Biochemist: The feature that stands out at this binding site is a loop tryptophan, a broad aromatic surface for a binder to cover. Around it lie helices carrying both charged and greasy residues. The target is a bacterial Mov34/MPN/PAD-1 family protein, and the binder is a 64-residue minibinder.
Target sequence: MIELRITAASRAAIAADAVACYPEEACGFIIERAGNEEVVRVTNVQNQRHAADPKRRDARTAYSMGPEAAPILIGHDRGELTIRAIYHSHPDHDAYFSVEDYKQATVWDEPSYPNAGQLVISVRSGAVRAIKAFAWNAASREFAEITLTVE
Starting binder sequence: RSFGTYKVVDLTVREMTPGRYIVYILAEDADGELQLFPIPVDEDDDEIVVEDDNGNKFIVEIER

Modelled complex:
């Protein structure tokens, strides 16, 4: 993948989710179902994981997808929908693909959804500063920045 | 497949590489709250300890 194309409505929706979750990380999906692009917001349950083990990051610097993700992930694996992109936000940091983001996107050092774009939304002081797209590069075995096109 | 109060609502299995899988389990606790359990499974695993979002641990037995 060298380009991710999303609608202006989808960009607006993920930006709004990122602002609403600030100063915590937002997360969710942009999917295609029955020929329609749809944004699915997901609860970030990282604070529950942090409370259970304080050595883990909290929701200001990490995300864990809550149960809203299950129908999307399962539906994709059954061919019922396409995951166009998986998004999350970086409160008070730049839009880059971190080591923690890599861990969230991989299992057994393989991308869980290699055909989905990864969208990172930089939010500083409650305002979106940048949105960048990344995709799995099988040759280099990393997530590389790609072109994001808003239509 | 949960030990304890979880009821499995749905699941999928996907092979990531030969002999290595990701299992997504959607389960419901006694209060009706849903949790998603993404479980990496090796072909040699018989049991896997999983942790819910609150830090509770339970065993998932792998059949076949």
């Amino acid at each position: 993948m060298i380009e991710l194309r999303i609608t202006a409505a989808s960009r607006a929706a993920i930006a709004a989710d990122a602002v609403a979750c600030y100063p915590e990380e937002a997360c969710g999906f942009i999917i295609e179902r029955a020929g329609n692009e749809e944004v699915v917001r997901v609860t970030n349950v990282q604070n529950q994981r942090h409370a259970a083990d304080p050595k883990r990051r909290d929701a200001r610097t990490a995300y864990s997808m809550g149960p809203e993700a299950a129908p999307i992930l399962i539906g994709h694996d059954r061919g019922e929908l396409t995951i166009r992109a998986i998004y999350h936000s970086h409160p008070d940091h730049d839009a880059y693909f971190s080591v923690e983001d890599y861990k969230q996107a991989t299992v057994w050092d393989e991308p869980s959804y290699p055909n989905a774009g990864q969208l990172v939304i930089s939010v500083r002081s409650g305002a979106v500063r940048a949105i960048k797209a990344f995709a799995w590069n099988a040759a280099s075995r990393e997530f590389a920045e790609i072109t994001l096109t808003v239509e | 497949r949960s030990f304890g109060t979880y009821k499995v609502v749905d699941l999928t299995v996907r092979e990531m590489t030969p002999g290595r899988y990701i299992v997504y389990i959607l389960a419901e606790d006694a209060d009706g709250e849903l949790q998603l359990f993404p479980i990496p499974v090796d072909e040699d695993d018989d049991e896997i300890v999983v942790e819910d979002d609150n830090g509770n641990k339970f065993i998932v037995e792998i059949e076949r």

Structural biologist: That tryptophan is target W108. Binder M16, R20, P40 and D42 all touch it in the modelled complex, and the backbone of binder Y21 hydrogen-bonds to it. Further along, binder D10 and R14 form salt bridges with target R78 and D77. Every structure here, and every effect on binding, comes from a prediction model's scoring of the interface, not from an experiment.

Biochemist: Take the first strand. Binder R14 pairs with target D77 and hydrogen-bonds to Y113 and the backbone of S112, while M16 covers W108, E110 and S112. What does the R14F/M16R mutant do?

Structural biologist: It gives a predicted loss, so the starting design stays the baseline. The model no longer places either new side chain with confidence. One likely factor is that phenylalanine has no charge to offer target D77, but the two mutations can't be separated.

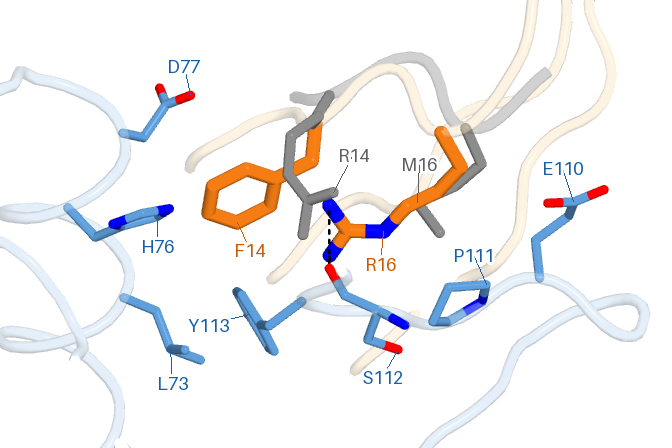
Close-up of R14F/M16R, with the old side chains gray, the new ones orange and target residues including D77, E110, S112 and Y113 blue. Here and below, any dashes link polar atoms that lie close in one sampled model; the text counts only contacts that most of the models share.

Biochemist: What about L11I alone? Binder L11 is on the same strand, and its backbone hydrogen-bonds to target R78.

Structural biologist: A predicted loss again, and the baseline is unchanged. Both side chains are greasy and similar in size, and the recorded contact belongs to the backbone. With no reliable placement for I11, the contacts don't explain the result.

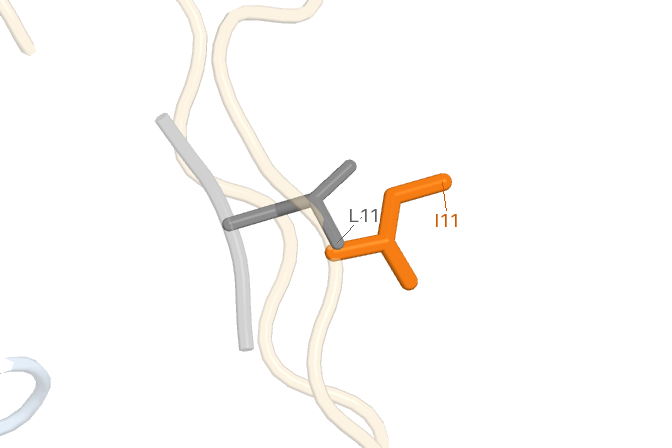
Close-up of L11I, with no target residue close enough to be drawn.

Biochemist: Next is L11F/R20L/V41E. Binder R20 lies against target W108, and V41 only grazes it.

Structural biologist: The mutant shows a predicted loss and is set aside. None of the three new side chains has a trustworthy position. The mutations remove a positive charge and add a negative one near W108, which may matter, but L11F changes at the same time.

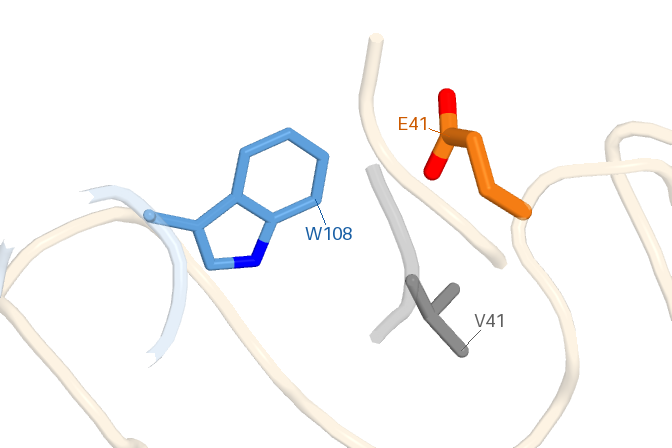
Close-up of V41E, laid onto the earlier design's pose, with target W108.

Biochemist: And R20V/L26I/D42F? Here binder R20 and D42 both touch target W108, while L26 sits on A70.

Structural biologist: This is also a predicted loss, and the baseline holds. F42 could in principle stack on a tryptophan, yet the model settles on no dependable pose for it or its companions. Which mutation is responsible stays open.

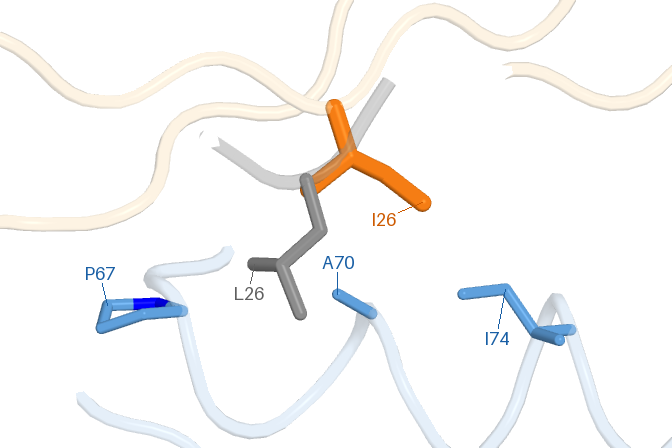
Close-up of L26I, with target P67, A70 and I74.

Biochemist: Consider T17K/L34Q/D46T. Binder T17 contacts target E110, L34 covers P67, and D46 sits in a loop with no steady contact.

Structural biologist: The mutant brings a predicted gain and becomes the new baseline. K17 now hydrogen-bonds to the backbone of target W108 and lies against its side chain. A plausible reason is lysine's longer reach. Q34 has only a marginal touch on P67, and T46 still contacts nothing steadily. Elsewhere, binder T12 gains a hydrogen bond to D77 and N54 gains one to Q48. The three mutations share the credit.

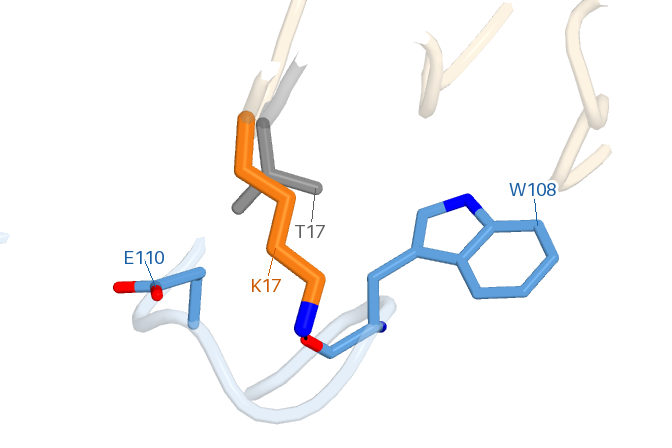
Close-up of T17K, with target W108 and E110.

Biochemist: On that baseline, how does R14D/M16P/N54Q behave? Binder N54 is the loop residue now hydrogen-bonded to target Q48.

Structural biologist: It suffers a large predicted loss, so the baseline stands. R14D puts a negative charge where arginine had paired with target D77, so repulsion is a reasonable inference. Proline at 16 and the longer glutamine at 54 may contribute too, and none of the three is confidently placed.

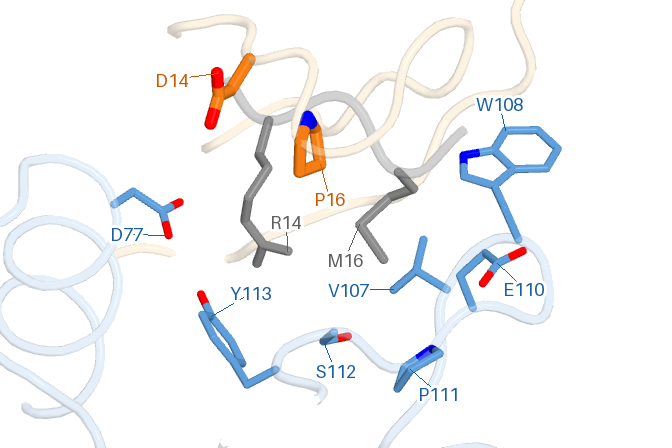
Close-up of R14D/M16P, laid onto the earlier design's pose, with target residues including D77, W108, E110 and Y113.

Biochemist: T12S is a small mutation, removing one methyl group. Binder T12 touches target I74 and D77 and hydrogen-bonds to D77.

Structural biologist: The model gives it a large predicted gain, and S12 joins the baseline. Serine keeps all of those contacts. Meanwhile binder Y24 now reaches D77 and hydrogen-bonds to Y113. Perhaps the smaller side chain lets the neighbourhood settle more closely, though the contacts alone don't prove that.

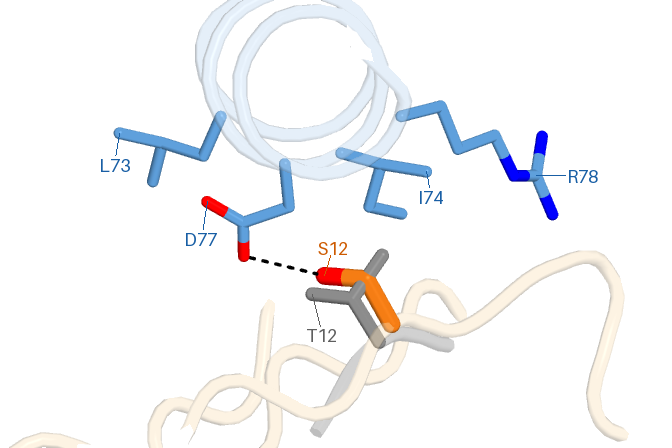
Close-up of T12S, with target L73, I74, D77 and R78.

Biochemist: Now I22W/P40Q/D53I. Binder I22 covers target V107, P40 touches V107 and W108, and the loop residue D53 has a salt bridge with R49.

Structural biologist: That combination produces a large predicted loss and goes no further. W22 and Q40 keep their predecessors' contacts. I53 still touches V45, Q48 and R49, but an uncharged side chain can't keep the salt bridge, which probably hurts. Binder R14 also loses its hydrogen bond to Y113.

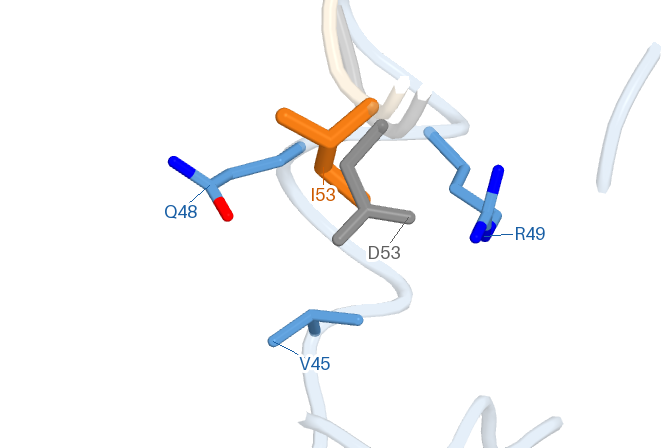
Close-up of D53I, with target V45, Q48 and R49.

Biochemist: Does N54H, on its own, keep the link to target Q48?

Structural biologist: No, and it comes with a predicted loss, so N54 remains in the baseline. H54 sits only at the edge of Q48 and A52, without the hydrogen bond. Because this is a single mutation, the loss belongs to it, and the missing bond is the likely reason.

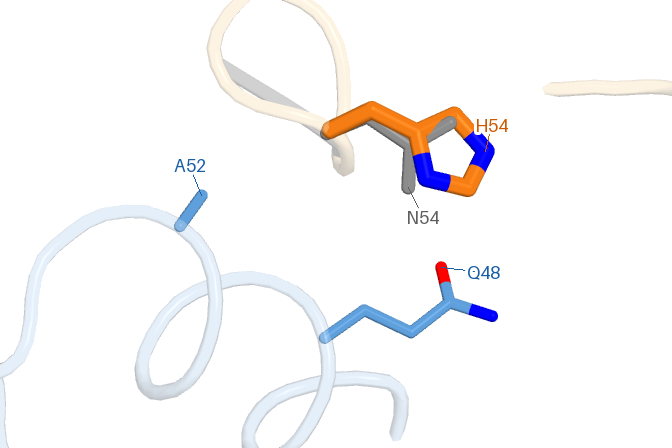
Close-up of N54H, with target Q48 and A52.

Biochemist: Try D42R/E61P. Binder D42 lies against target W108, and E61, on the last strand, has no steady contact.

Structural biologist: Here there is a predicted gain, and both mutations enter the baseline. R42 stays on W108, where its longer side chain may cover more of the ring than aspartate does. P61 touches nothing steadily, so its share is unknown. Q34 now rests on P67, while P40 gives up V107.

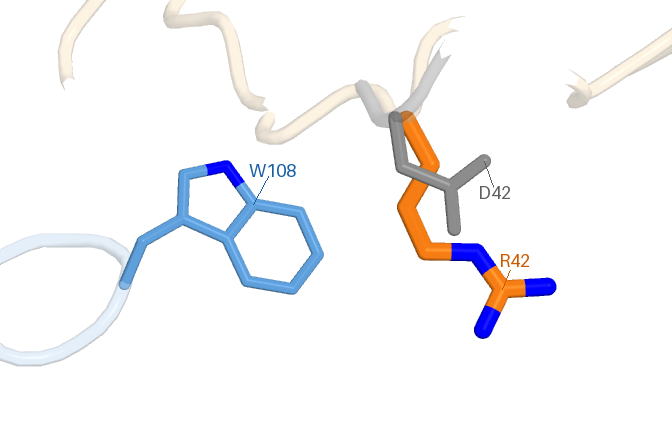
Close-up of D42R, with target W108.

Biochemist: What follows from L11V/K17H/L36N? Binder L36 sits against target A70 and L73.

Structural biologist: A large predicted loss follows, and the baseline is kept. L36N places a polar side chain against a greasy patch, a probable mismatch. K17H also replaces the lysine that holds the W108 backbone, and L11V changes a third site. No new side chain is placed reliably, so the damage can't be divided.

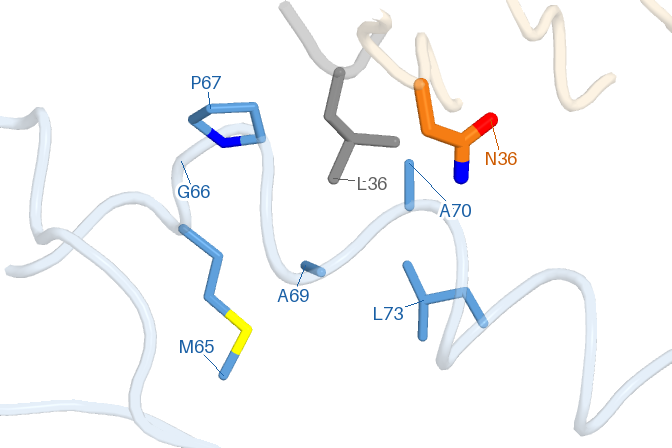
Close-up of L36N, with target M65, G66, P67, A69, A70 and L73.

Biochemist: In I22W/Y24M/Q34L, position 34 returns to leucine. Binder Y24 currently touches target L73, D77 and Y113 and hydrogen-bonds to Y113.

Structural biologist: The model sees no clear change, so the baseline stays put. W22 adds contacts with S112 and Y113, including a hydrogen bond to Y113, while M24 gives up tyrosine's bond to that residue. L34 remains on P67, and K17 trades its W108 contacts for a salt bridge with E110. Gains and losses seem to offset each other.

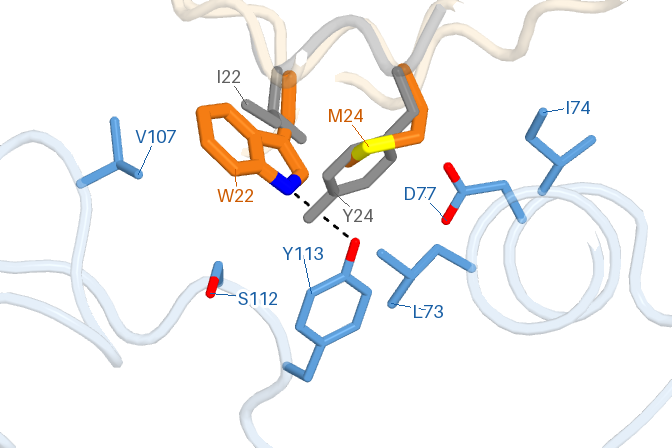
Close-up of I22W/Y24M, with target L73, I74, D77, V107, S112 and Y113.

Biochemist: How about D10M/Y21L/P40Y? That alters the partner of target R78 and two residues at W108.

Structural biologist: A predicted loss, with nothing carried forward. M10 still covers I74 but, being uncharged, drops the salt bridge with R78. L21 loses the backbone hydrogen bond to W108, whereas Y40 touches both V107 and W108. The missing charge is one probable cause among three mutations.

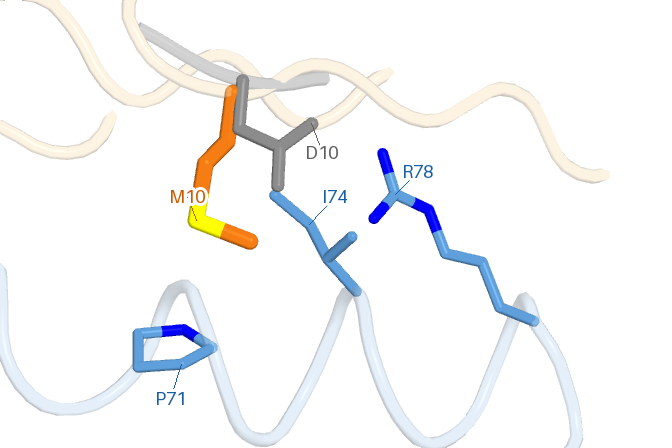
Close-up of D10M, with target P71, I74 and R78.

Biochemist: D10E/D53Q keeps the charge at 10 but removes it at 53. Is that enough?

Structural biologist: Not according to the model, which returns a predicted loss and leaves the baseline alone. E10 preserves the I74 contact and the R78 salt bridge. Q53 keeps Q48 but loses V45 and the salt bridge with R49, so the lost charge is a fair suspect. S12 also lets go of D77.

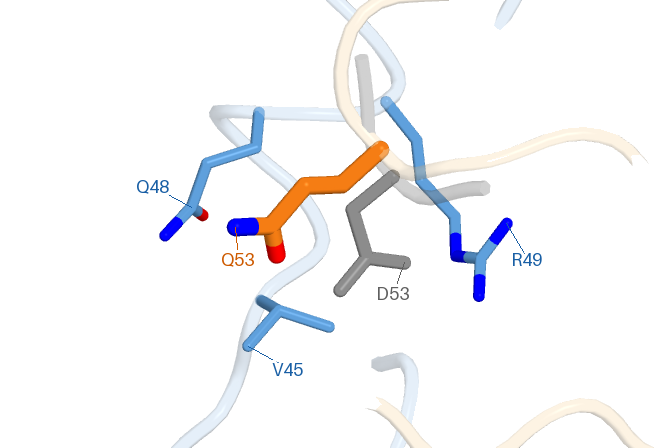
Close-up of D53Q, with target V45, Q48 and R49.

Biochemist: And Q35N/E51D? Binder Q35 has a slight touch on target P67, and E51 forms a salt bridge with R56.

Structural biologist: This mutant takes a large predicted loss and is not adopted. N35 behaves like Q35, but D51 has no steady contact, perhaps because aspartate is shorter. Binder D53 picks up a salt bridge with R56, yet S12 loses D77. The contacts suggest E51D matters more, without isolating it.

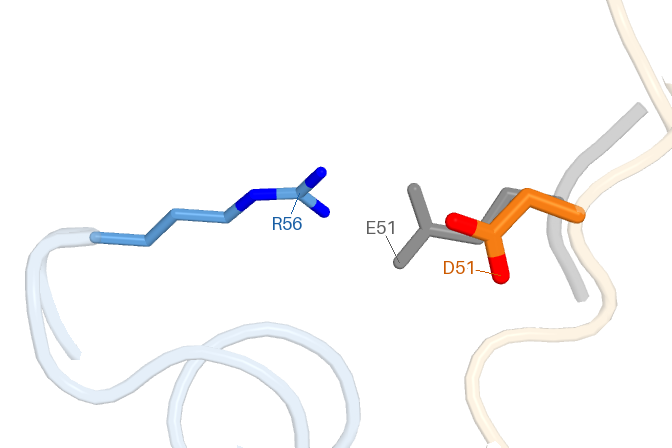
Close-up of E51D, with target R56.

Biochemist: M16I swaps one greasy side chain for another, over target W108 and E110.

Structural biologist: There is essentially no predicted change, and M16 stays in the baseline. I16 keeps both contacts and adds V107, as does P40. Similar greasy character is a simple explanation.

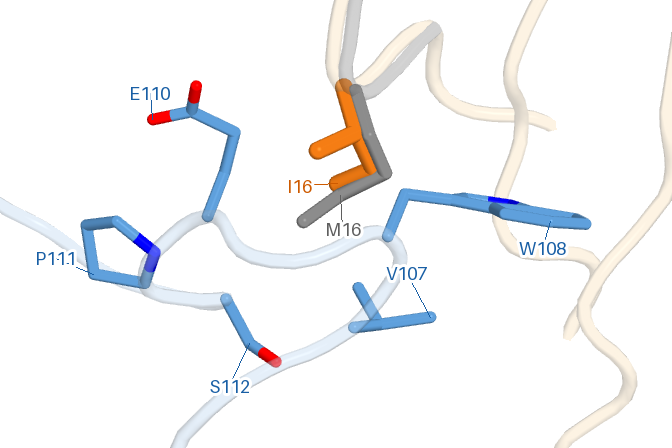
Close-up of M16I, with target V107, W108, E110, P111 and S112.

Biochemist: So which design stands as the overall best?

Structural biologist: The baseline carrying T12S, T17K, L34Q, D42R, D46T and E61P. It shows a large predicted gain over the start, with a confidently modelled interface.
Best binder sequence: RSFGTYKVVDLSVREMKPGRYIVYILAEDADGEQQLFPIPVREDDTEIVVEDDNGNKFIVPIER

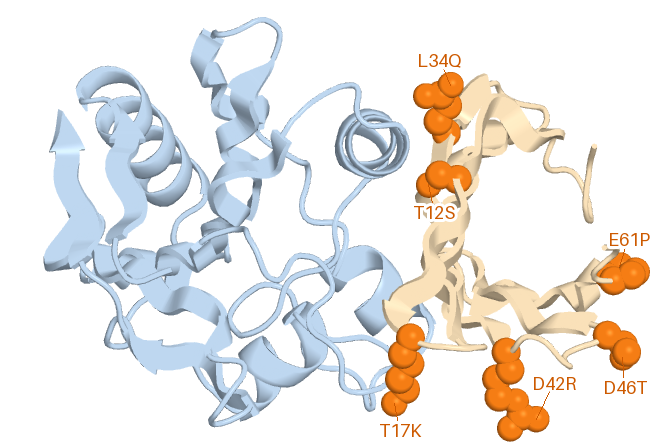
The whole final complex, with the target pale blue, the binder pale orange and the side chains that differ from the start as orange spheres.

Biochemist: What, then, does this target want from a binder?

Structural biologist: The predictions favor charges matched to the target's own. That means a negative side chain at 10 for R78, arginine at 14 for D77, aspartate at 53 for R49 and glutamate at 51 for R56. Mutants that break these pairs all lose, though always alongside other mutations. At 12, serine is clearly favored over threonine, and at 54, asparagine over histidine. Those two come from single mutations.

Around W108, lysine at 17 and arginine at 42 appear in gaining mutants, though neither is isolated. Position 16 accepts methionine or isoleucine, while arginine and proline there occur only in losing combinations. Leucine at 11 is worth keeping, since even isoleucine costs predicted binding.

Leucine at 36 suits the greasy patch of A70 and L73, and asparagine there is best avoided. Position 34 seems more forgiving, as glutamine and leucine both appear in designs that hold up. Tryptophan at 22 and methionine at 24 are tolerated together in one mutant, so neither original residue looks irreplaceable. Above all, the predictions warn against removing or reversing a paired charge.